# Designing a nanobody against V-type ATP synthase subunit F

The target is bacterial V-type ATP synthase subunit F: MKLAIIGERDFIWGFKGVGFSIFPVSDSSQVARALDAIGKGDYSLVYITETFAKAFLEKIDEVSKMAKVDITIIPGIQEKKLGLEKLRKIAIRAVGADIFSESQGVG

The starting nanobody, numbered sequentially along its chain: DVQLVESGGGLVQPGGSLRLSCAASGDVRPIIKAGWYRQAPGKQRELVATIDMFGLTKYADSVKGRFTISRDNAKNTVYLQMNSLRPEDTAVYYCNAIILLRRGDVGDYWGQGTLVTVSS

Modelled complex:
Amino acid sequence: MKLAIIGERDFIWGFKGVGFSIFPVSDSSQVARALDAIGKGDYSLVYITETFAKAFLEKIDEVSKMAKVDITIIPGIQEKKLGLEKLRKIAIRAVGADIFSESQGVG
Amino acid sequence: DVQLVESGGGLVQPGGSLRLSCAASGDVRPIIKAGWYRQAPGKQRELVATIDMFGLTKYADSVKGRFTISRDNAKNTVYLQMNSLRPEDTAVYYCNAIILLRRGDVGDYWGQGTLVTVSS
Repeated sequence: MKLAIIGERDFIWGFKGVGFSIFPVSDSSQVARALDAIGKGDYSLVYITETFAKAFLEKIDEVSKMAKVDITIIPGIQEKKLGLEKLRKIAIRAVGADIFSESQGVG
Repeated sequence: DVQLVESGGGLVQPGGSLRLSCAASGDVRPIIKAGWYRQAPGKQRELVATIDMFGLTKYADSVKGRFTISRDNAKNTVYLQMNSLRPEDTAVYYCNAIILLRRGDVGDYWGQGTLVTVSS
């Protein structure tokens, strides 16, 4: 069973230790390539941050139907730094700090 | 190994309330995403509600405003509070969870189901 997360590198990197495939993006071309990779893979659950999902809603729906994958938009990030800290704390509480701290480079 | 155990089902009158619980046991690991599904006789299984590690929830239109999903991470337990129950809510309710395993792998688990009957 494969999981992926698409978004800002500083936010998503720690999820590698949880078992997510990491798709760091900073522009539209990177998002398009990540979604293409999702469509070709065997992913069951994919998260994408709202910042990058907004311009790709049609593509997300298309990939979700074609690949039969659940793509969930992480909403509600108005201030990037504050929103990322809140989401990170929620995830650490859910999965444990030890897993998060061991995330670098674990493949 | 991990086992999901549902409880809280039963017989209740229309308008009543029930609280379902789904406890993960065994070598307890974090729940990434969990949900409740239901299957009425002669119908396909349908999604009722989900909650994930971010606290994001989703609800079927038929239960929105009446049902509330929640989780207790310390107990590795997921709850479904069902209020204003209707005869149409009669079904077997199944818990589903995606749980983190050792070595960064995840598992997809289902409970055995708990029967909810809403009848006069």

All structures and outcomes here are computer predictions, and none has been confirmed by experiment.

## P30F, I32T and D108P

In the binder's CDR1, Pro30 rests on target Val95 and Ile32 on Val18 and Phe20, while Asp108 in CDR3 touches target Met1. What happens when they become phenylalanine, threonine and proline?

The mutant underperforms the starting design in silico. Phe30 adds target Ala94, Thr32 trades the old contacts for Leu3 and a backbone hydrogen bond to Tyr47, and Pro108 only grazes the target. The binder shifts, losing polar links from Asp52 and Lys58, which may outweigh its gains.

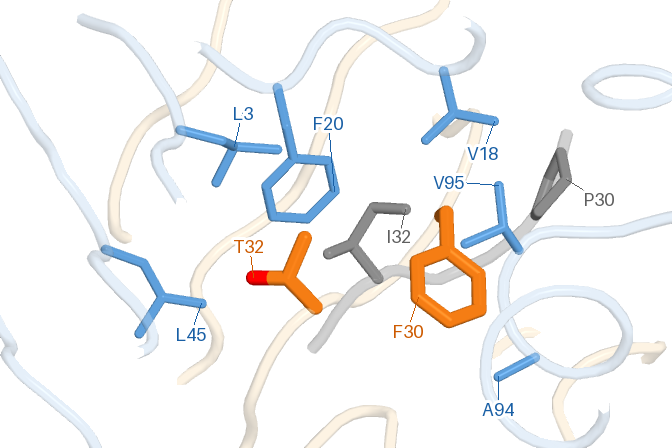
I32T and P30F near target Val18, Phe20, Ala94 and Val95, with old side chains gray, new ones orange and target residues blue. Throughout, dashed lines are the polar contacts of just the one model drawn; some don't hold up in repeat predictions, and the text doesn't count them.

## K33Y and G55P

Binder Lys33 lies against target Leu45 and forms a salt bridge with Asp70, and Gly55 in CDR2 brushes target Ile90. How do tyrosine and proline fare here?

They underperform the start by a wide margin in silico, leaving no reliable model of the complex. Tyrosine cannot make the salt bridge and proline restricts the backbone, so either could be responsible.

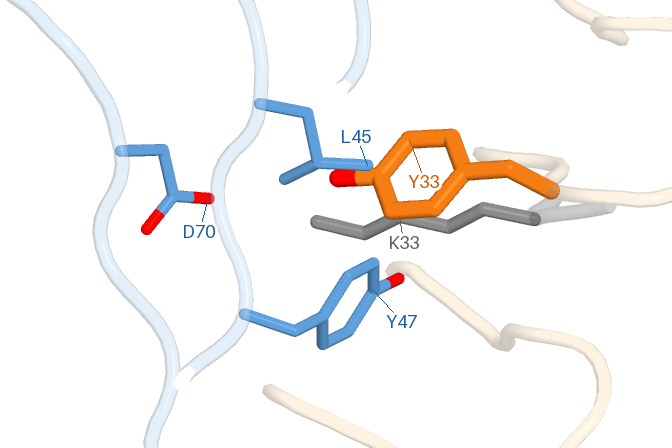
K33Y beside target Leu45, Tyr47 and Asp70.

## D108E

Binder Asp108 touches target Met1. Does it matter if the acidic side chain grows by one carbon?

It does: the mutant outperforms the start in silico and becomes the running best. Glu108 still meets Met1. Its extra methylene may fit the methionine more comfortably, though no new contact explains the gain.

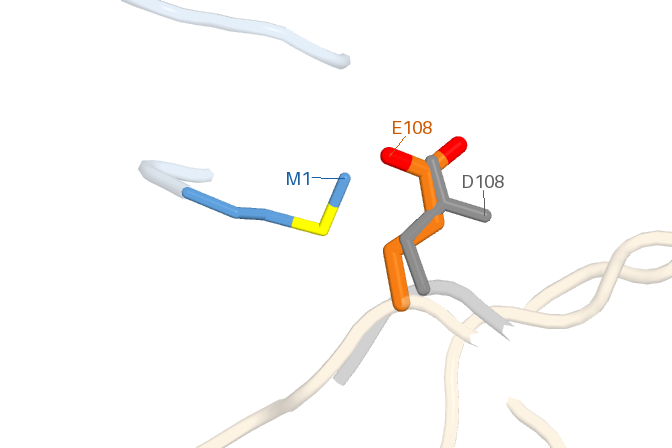
D108E next to target Met1.

## R29L

Arg29 in the binder's CDR1 has no lasting contact with the target. What does leucine do in its place?

In silico, this mutant underperforms the running best. Leu29 hardly reaches target Ala94, and the binder moves, separating Ile32 from target Val18, Met53 from Val95 and Phe54 from Phe11. Arginine may help position the loop even without a steady partner.

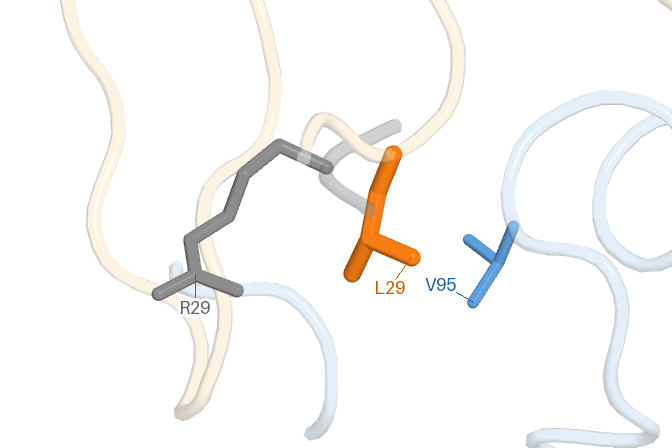
R29L near target Val95.

## R29L, R102G and E108L

Neither Arg29 nor the CDR3 residue Arg102 holds onto the target, while binder Glu108 lies on target Met1. What follows from removing all three charges?

The combination underperforms in silico. Leu108 keeps Met1, and Leu29 and Gly102 find no partner. Binder Ile32 and Phe54 again lose target Val18 and Phe11, so R29L is a plausible cause.

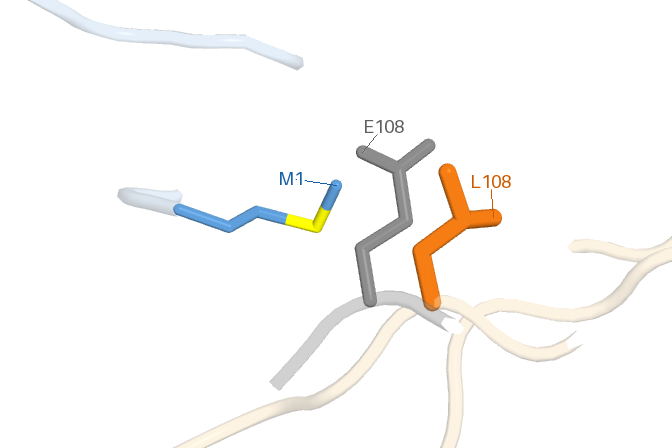
E108L beside target Met1.

## R29L and R103S

Binder Arg29 lacks a steady partner, but Arg103 in CDR3 touches target Gly17 and hydrogen-bonds to the backbone of target Ile99. How does the design respond to leucine and serine?

It underperforms heavily in silico. Neither new residue engages the target, and the binder shifts. Ile32 picks up target Leu3, but the Val18 and Phe11 contacts disappear again, along with binder Leu100's contact with target Ile99. Losing Arg103's hydrogen bond may compound the cost of R29L.

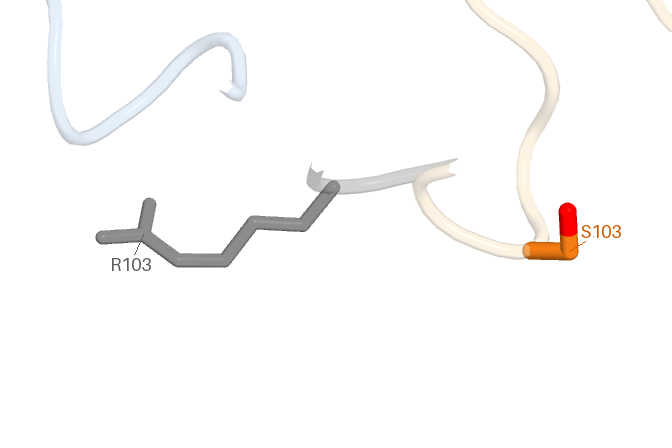
R103S, with the old binder laid onto the new pose and no target residue close enough to draw.

## L56I, L100S and E108L

Binder Leu56 in CDR2 sits on target Pro75. In CDR3, Leu100 touches target Val18 and Ile99, and Glu108 touches Met1. What comes of isoleucine, serine and leucine at these positions?

Together they outperform the running best in silico, and all three are carried forward. Ile56 adds target Thr72, Leu108 stays on Met1, and Ser100 hydrogen-bonds to the backbone of Val18. Binder Ile32 gains target Leu3, although Phe54 loses Leu87 and Ala91. The new hydrogen bond could help anchor CDR3, but the credit cannot be assigned to one replacement.

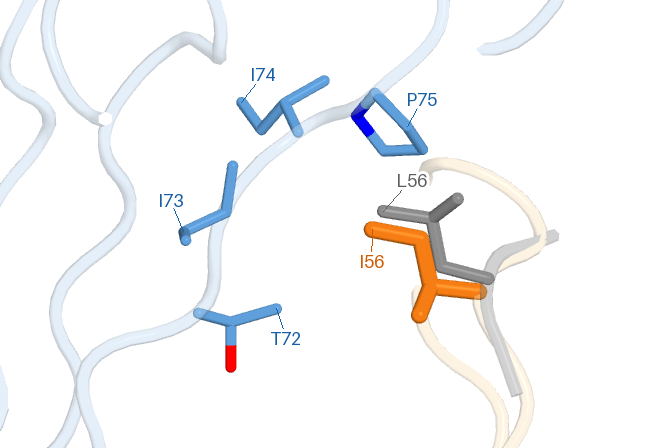
L56I alongside target Thr72, Ile73, Ile74 and Pro75.

## D52S and I98K

Binder Asp52 in CDR2 hydrogen-bonds to target Tyr47, and Ile98 in CDR3 nestles against target Met1 and Leu3. What if they become serine and lysine?

The mutant greatly underperforms in silico, and its placement on the target is uncertain. Serine may be too short to reach Tyr47, while lysine would bring a charge into a nonpolar patch.

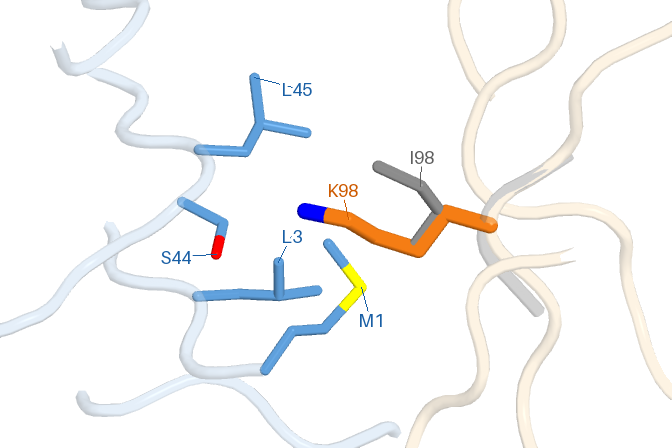
I98K near target Met1, Leu3, Ser44 and Leu45, with the mutant laid onto the earlier design's pose.

## F54M

Phe54 in the binder's CDR2 sits among target Phe11, Phe15, Tyr47 and Ile74. How does methionine, also hydrophobic, compare?

This single replacement underperforms by a large margin in silico. Met54 exchanges target Phe11 for Ile90, and the binder shifts so that Ile56 leaves Thr72 and Pro75. A rigid, flat ring probably fills this aromatic pocket better than a flexible chain.

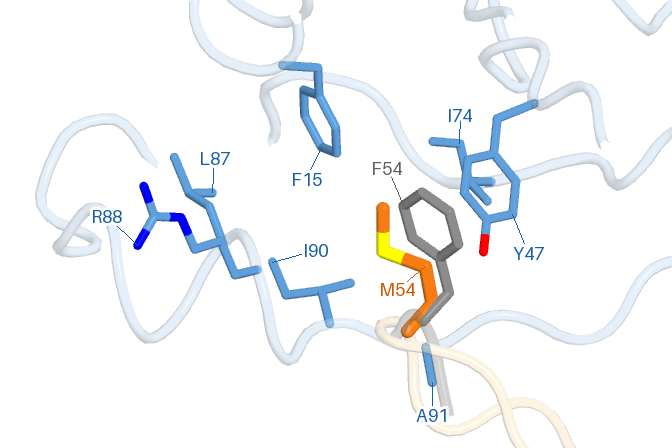
F54M among target Phe15, Tyr47, Ile74 and Ile90, with the old binder laid onto the new pose.

## G55F

Binder Gly55 has no steady target contact in the running best. What does a large aromatic side chain do here?

The mutant roughly matches the running best in silico and is not kept. Phe55 reaches target Ala94, so there seems to be room for a ring, but the small contact apparently adds little.

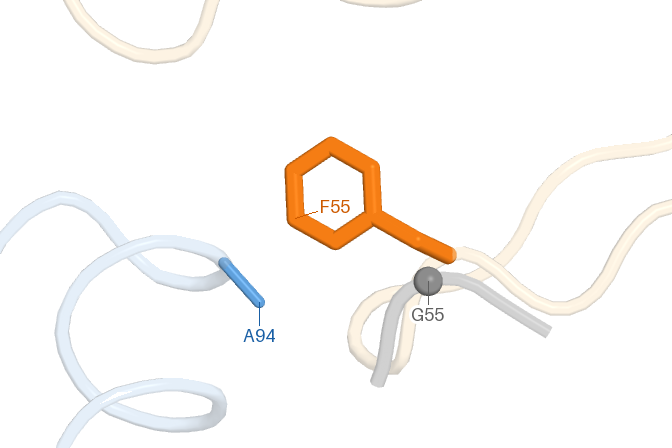
G55F next to target Ala94.

## R102G and R103S

In the running best, binder Arg102 and Arg103 both stay clear of the target. What is the effect of trimming them to glycine and serine?

Performance in silico is about level, and the running best stands. The new residues also make no lasting contact. R103S earlier featured in a large drop, but that mutant included R29L and came from a design in which Arg103 touched the target.

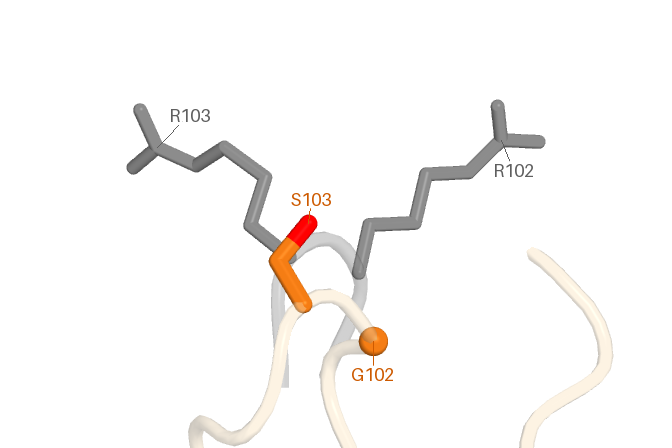
R102G and R103S, with no target residue close enough to draw.

## L108P

Binder Leu108 leans on target Met1. How does proline do there as the only replacement?

It underperforms leucine in silico. Pro108 keeps the contact, and binder Val106 even gains a backbone-to-backbone hydrogen bond with Met1. The contacts do not explain the decline, though proline may constrain CDR3 unfavorably.

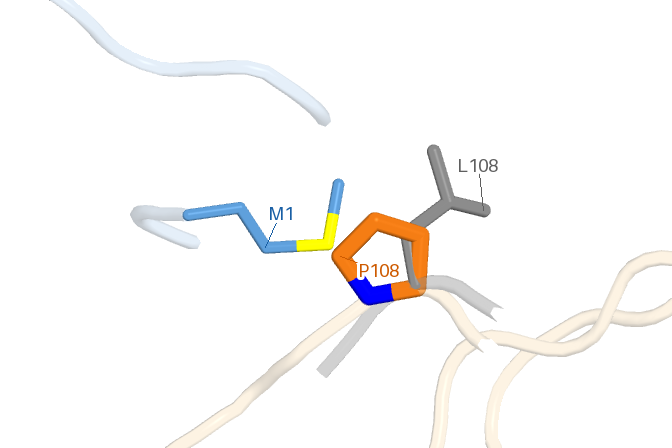
L108P beside target Met1.

## M53D, S100E and V106L

Binder Met53 in CDR2 lies against target Phe15, Phe20 and Ala94. In CDR3, Ser100 bonds to the backbone of target Val18, and Val106 touches Met1, Leu3 and Gly19. What do two acids and a leucine bring?

The result underperforms severely in silico, with no dependable binding arrangement. Aspartate would put a charge among aromatic rings, and glutamate cannot donate a hydrogen bond as serine can. Both are plausible causes, and the larger leucine could also contribute.

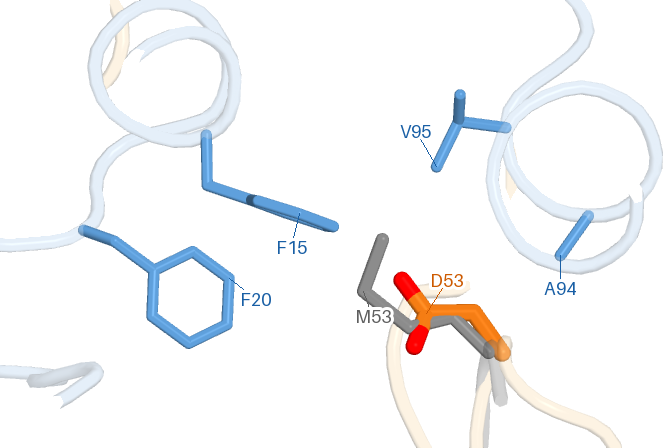
M53D near target Phe15, Phe20, Ala94 and Val95, with the mutant laid onto the earlier design's pose.

## D52W and G55E

Binder Asp52 hydrogen-bonds to target Tyr47, while Gly55 has no regular partner. How do tryptophan and glutamate change things?

In silico, the mutant underperforms the running best by far. Trp52 spreads over target Leu45, Tyr47, Asp70 and Thr72, and the backbones of binder Ile32 and Met53 now bond to Tyr47. Glu55 makes no steady contact. The added contacts may not make up for losing aspartate's hydrogen bond, although G55E could share the blame.

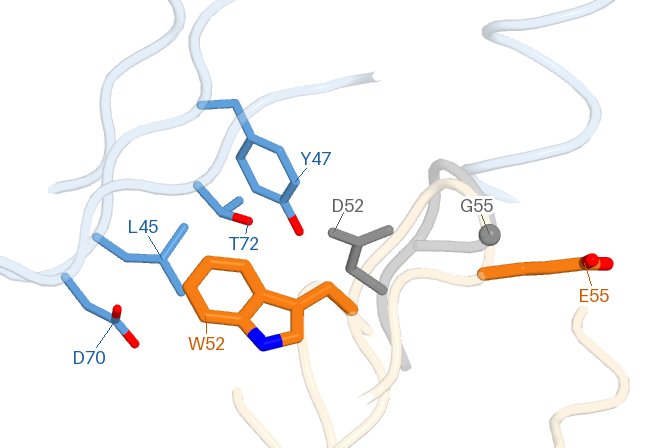
D52W and G55E with target Leu45, Tyr47, Asp70 and Thr72.

## M53G, I56V and L108F

Binder Met53 touches target Phe15, Phe20 and Ala94, Ile56 touches Thr72 and Pro75, and Leu108 touches Met1. What happens if the first two shrink and the third becomes aromatic?

This mutant sharply underperforms in silico, and no trustworthy complex emerges. Glycine would leave a gap where methionine met the target's rings, a likely cost that cannot be separated from the other replacements.

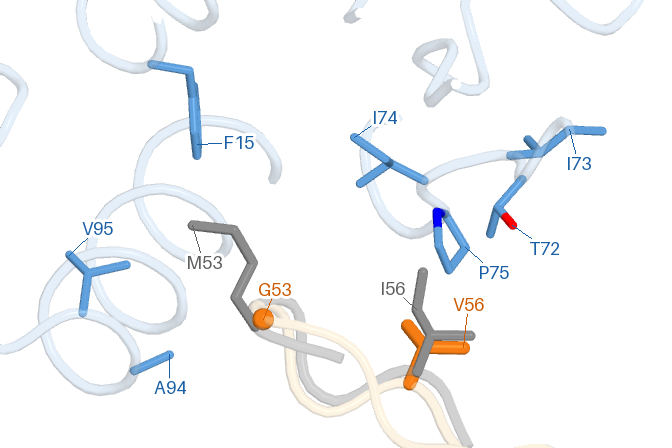
M53G and I56V near target Phe15, Thr72, Pro75 and Ala94, with the mutant laid onto the earlier design's pose.

## P30L and I56L

Binder Pro30 rests on target Val95, and Ile56 on Thr72 and Pro75. What does leucine do at both positions?

The pair outperforms the running best in silico and is kept. Leu30 reaches target Val18, Ile90 and Ala94, while Leu56, the original residue, touches only Pro75. Binder Arg29 now hydrogen-bonds to the backbone of target Gly17. Broader packing by CDR1 is the likelier explanation, though neither replacement is tested alone.

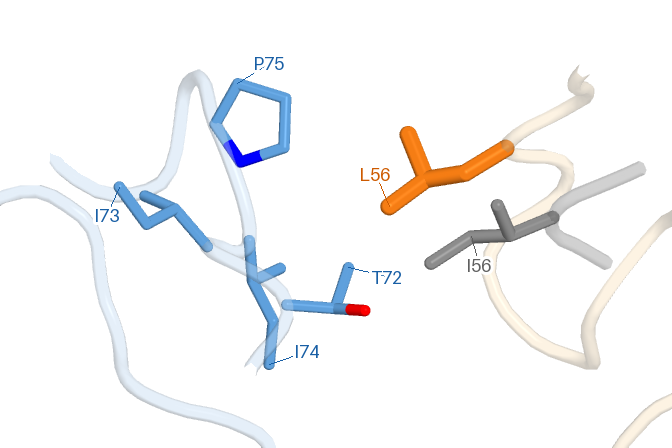
I56L alongside target Thr72, Ile73, Ile74 and Pro75.

## The resulting design

The overall best carries P30L, L100S and D108L relative to the start, which it far outperforms in silico, and its interface is predicted with confidence.

Its sequence is: DVQLVESGGGLVQPGGSLRLSCAASGDVRLIIKAGWYRQAPGKQRELVATIDMFGLTKYADSVKGRFTISRDNAKNTVYLQMNSLRPEDTAVYYCNAIISLRRGDVGLYWGQGTLVTVSS

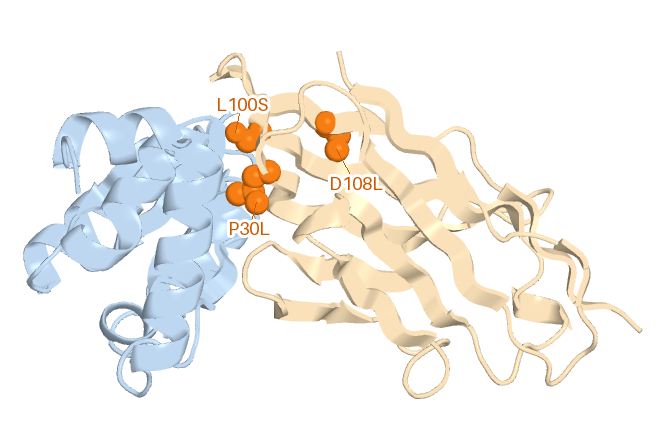
The final complex, with the target pale blue, the binder pale orange and side chains that differ from the start shown as orange spheres.

## What this target wants from a binder

The predictions favor hydrophobic side chains over the target's nonpolar face. The clearest case is an aromatic ring at binder position 54, against target Phe15, Tyr47, Ile74 and Leu87. Around it, Met53 covers target Phe15 and Phe20, Leu30 meets Val18, Ile90 and Ala94, and Leu56 rests on Pro75. Binder Ile32, Ile98 and Val106 gather around target Leu3.

The favored designs also have well-placed polar groups: binder Lys33 pairs with target Asp70, Asp52 bonds to Tyr47, and Ser100 bonds to the backbone of Val18. Arginine is preferred over leucine at binder position 29, and in the final model it bonds to the backbones of target Gly17 and Ala94. Positions 102 and 103 appear tolerant once they are away from the target, and position 55 accepts phenylalanine without benefit.

The replacements to avoid on their own evidence are R29L, F54M and L108P. Charges at binder positions 53 and 98, glycine at 53, and loss of Lys33 or Asp52 also look unfavorable, although they appear only in combinations. Throughout, the predictions favor chemistry matched to each patch of the target over simply adding contacts.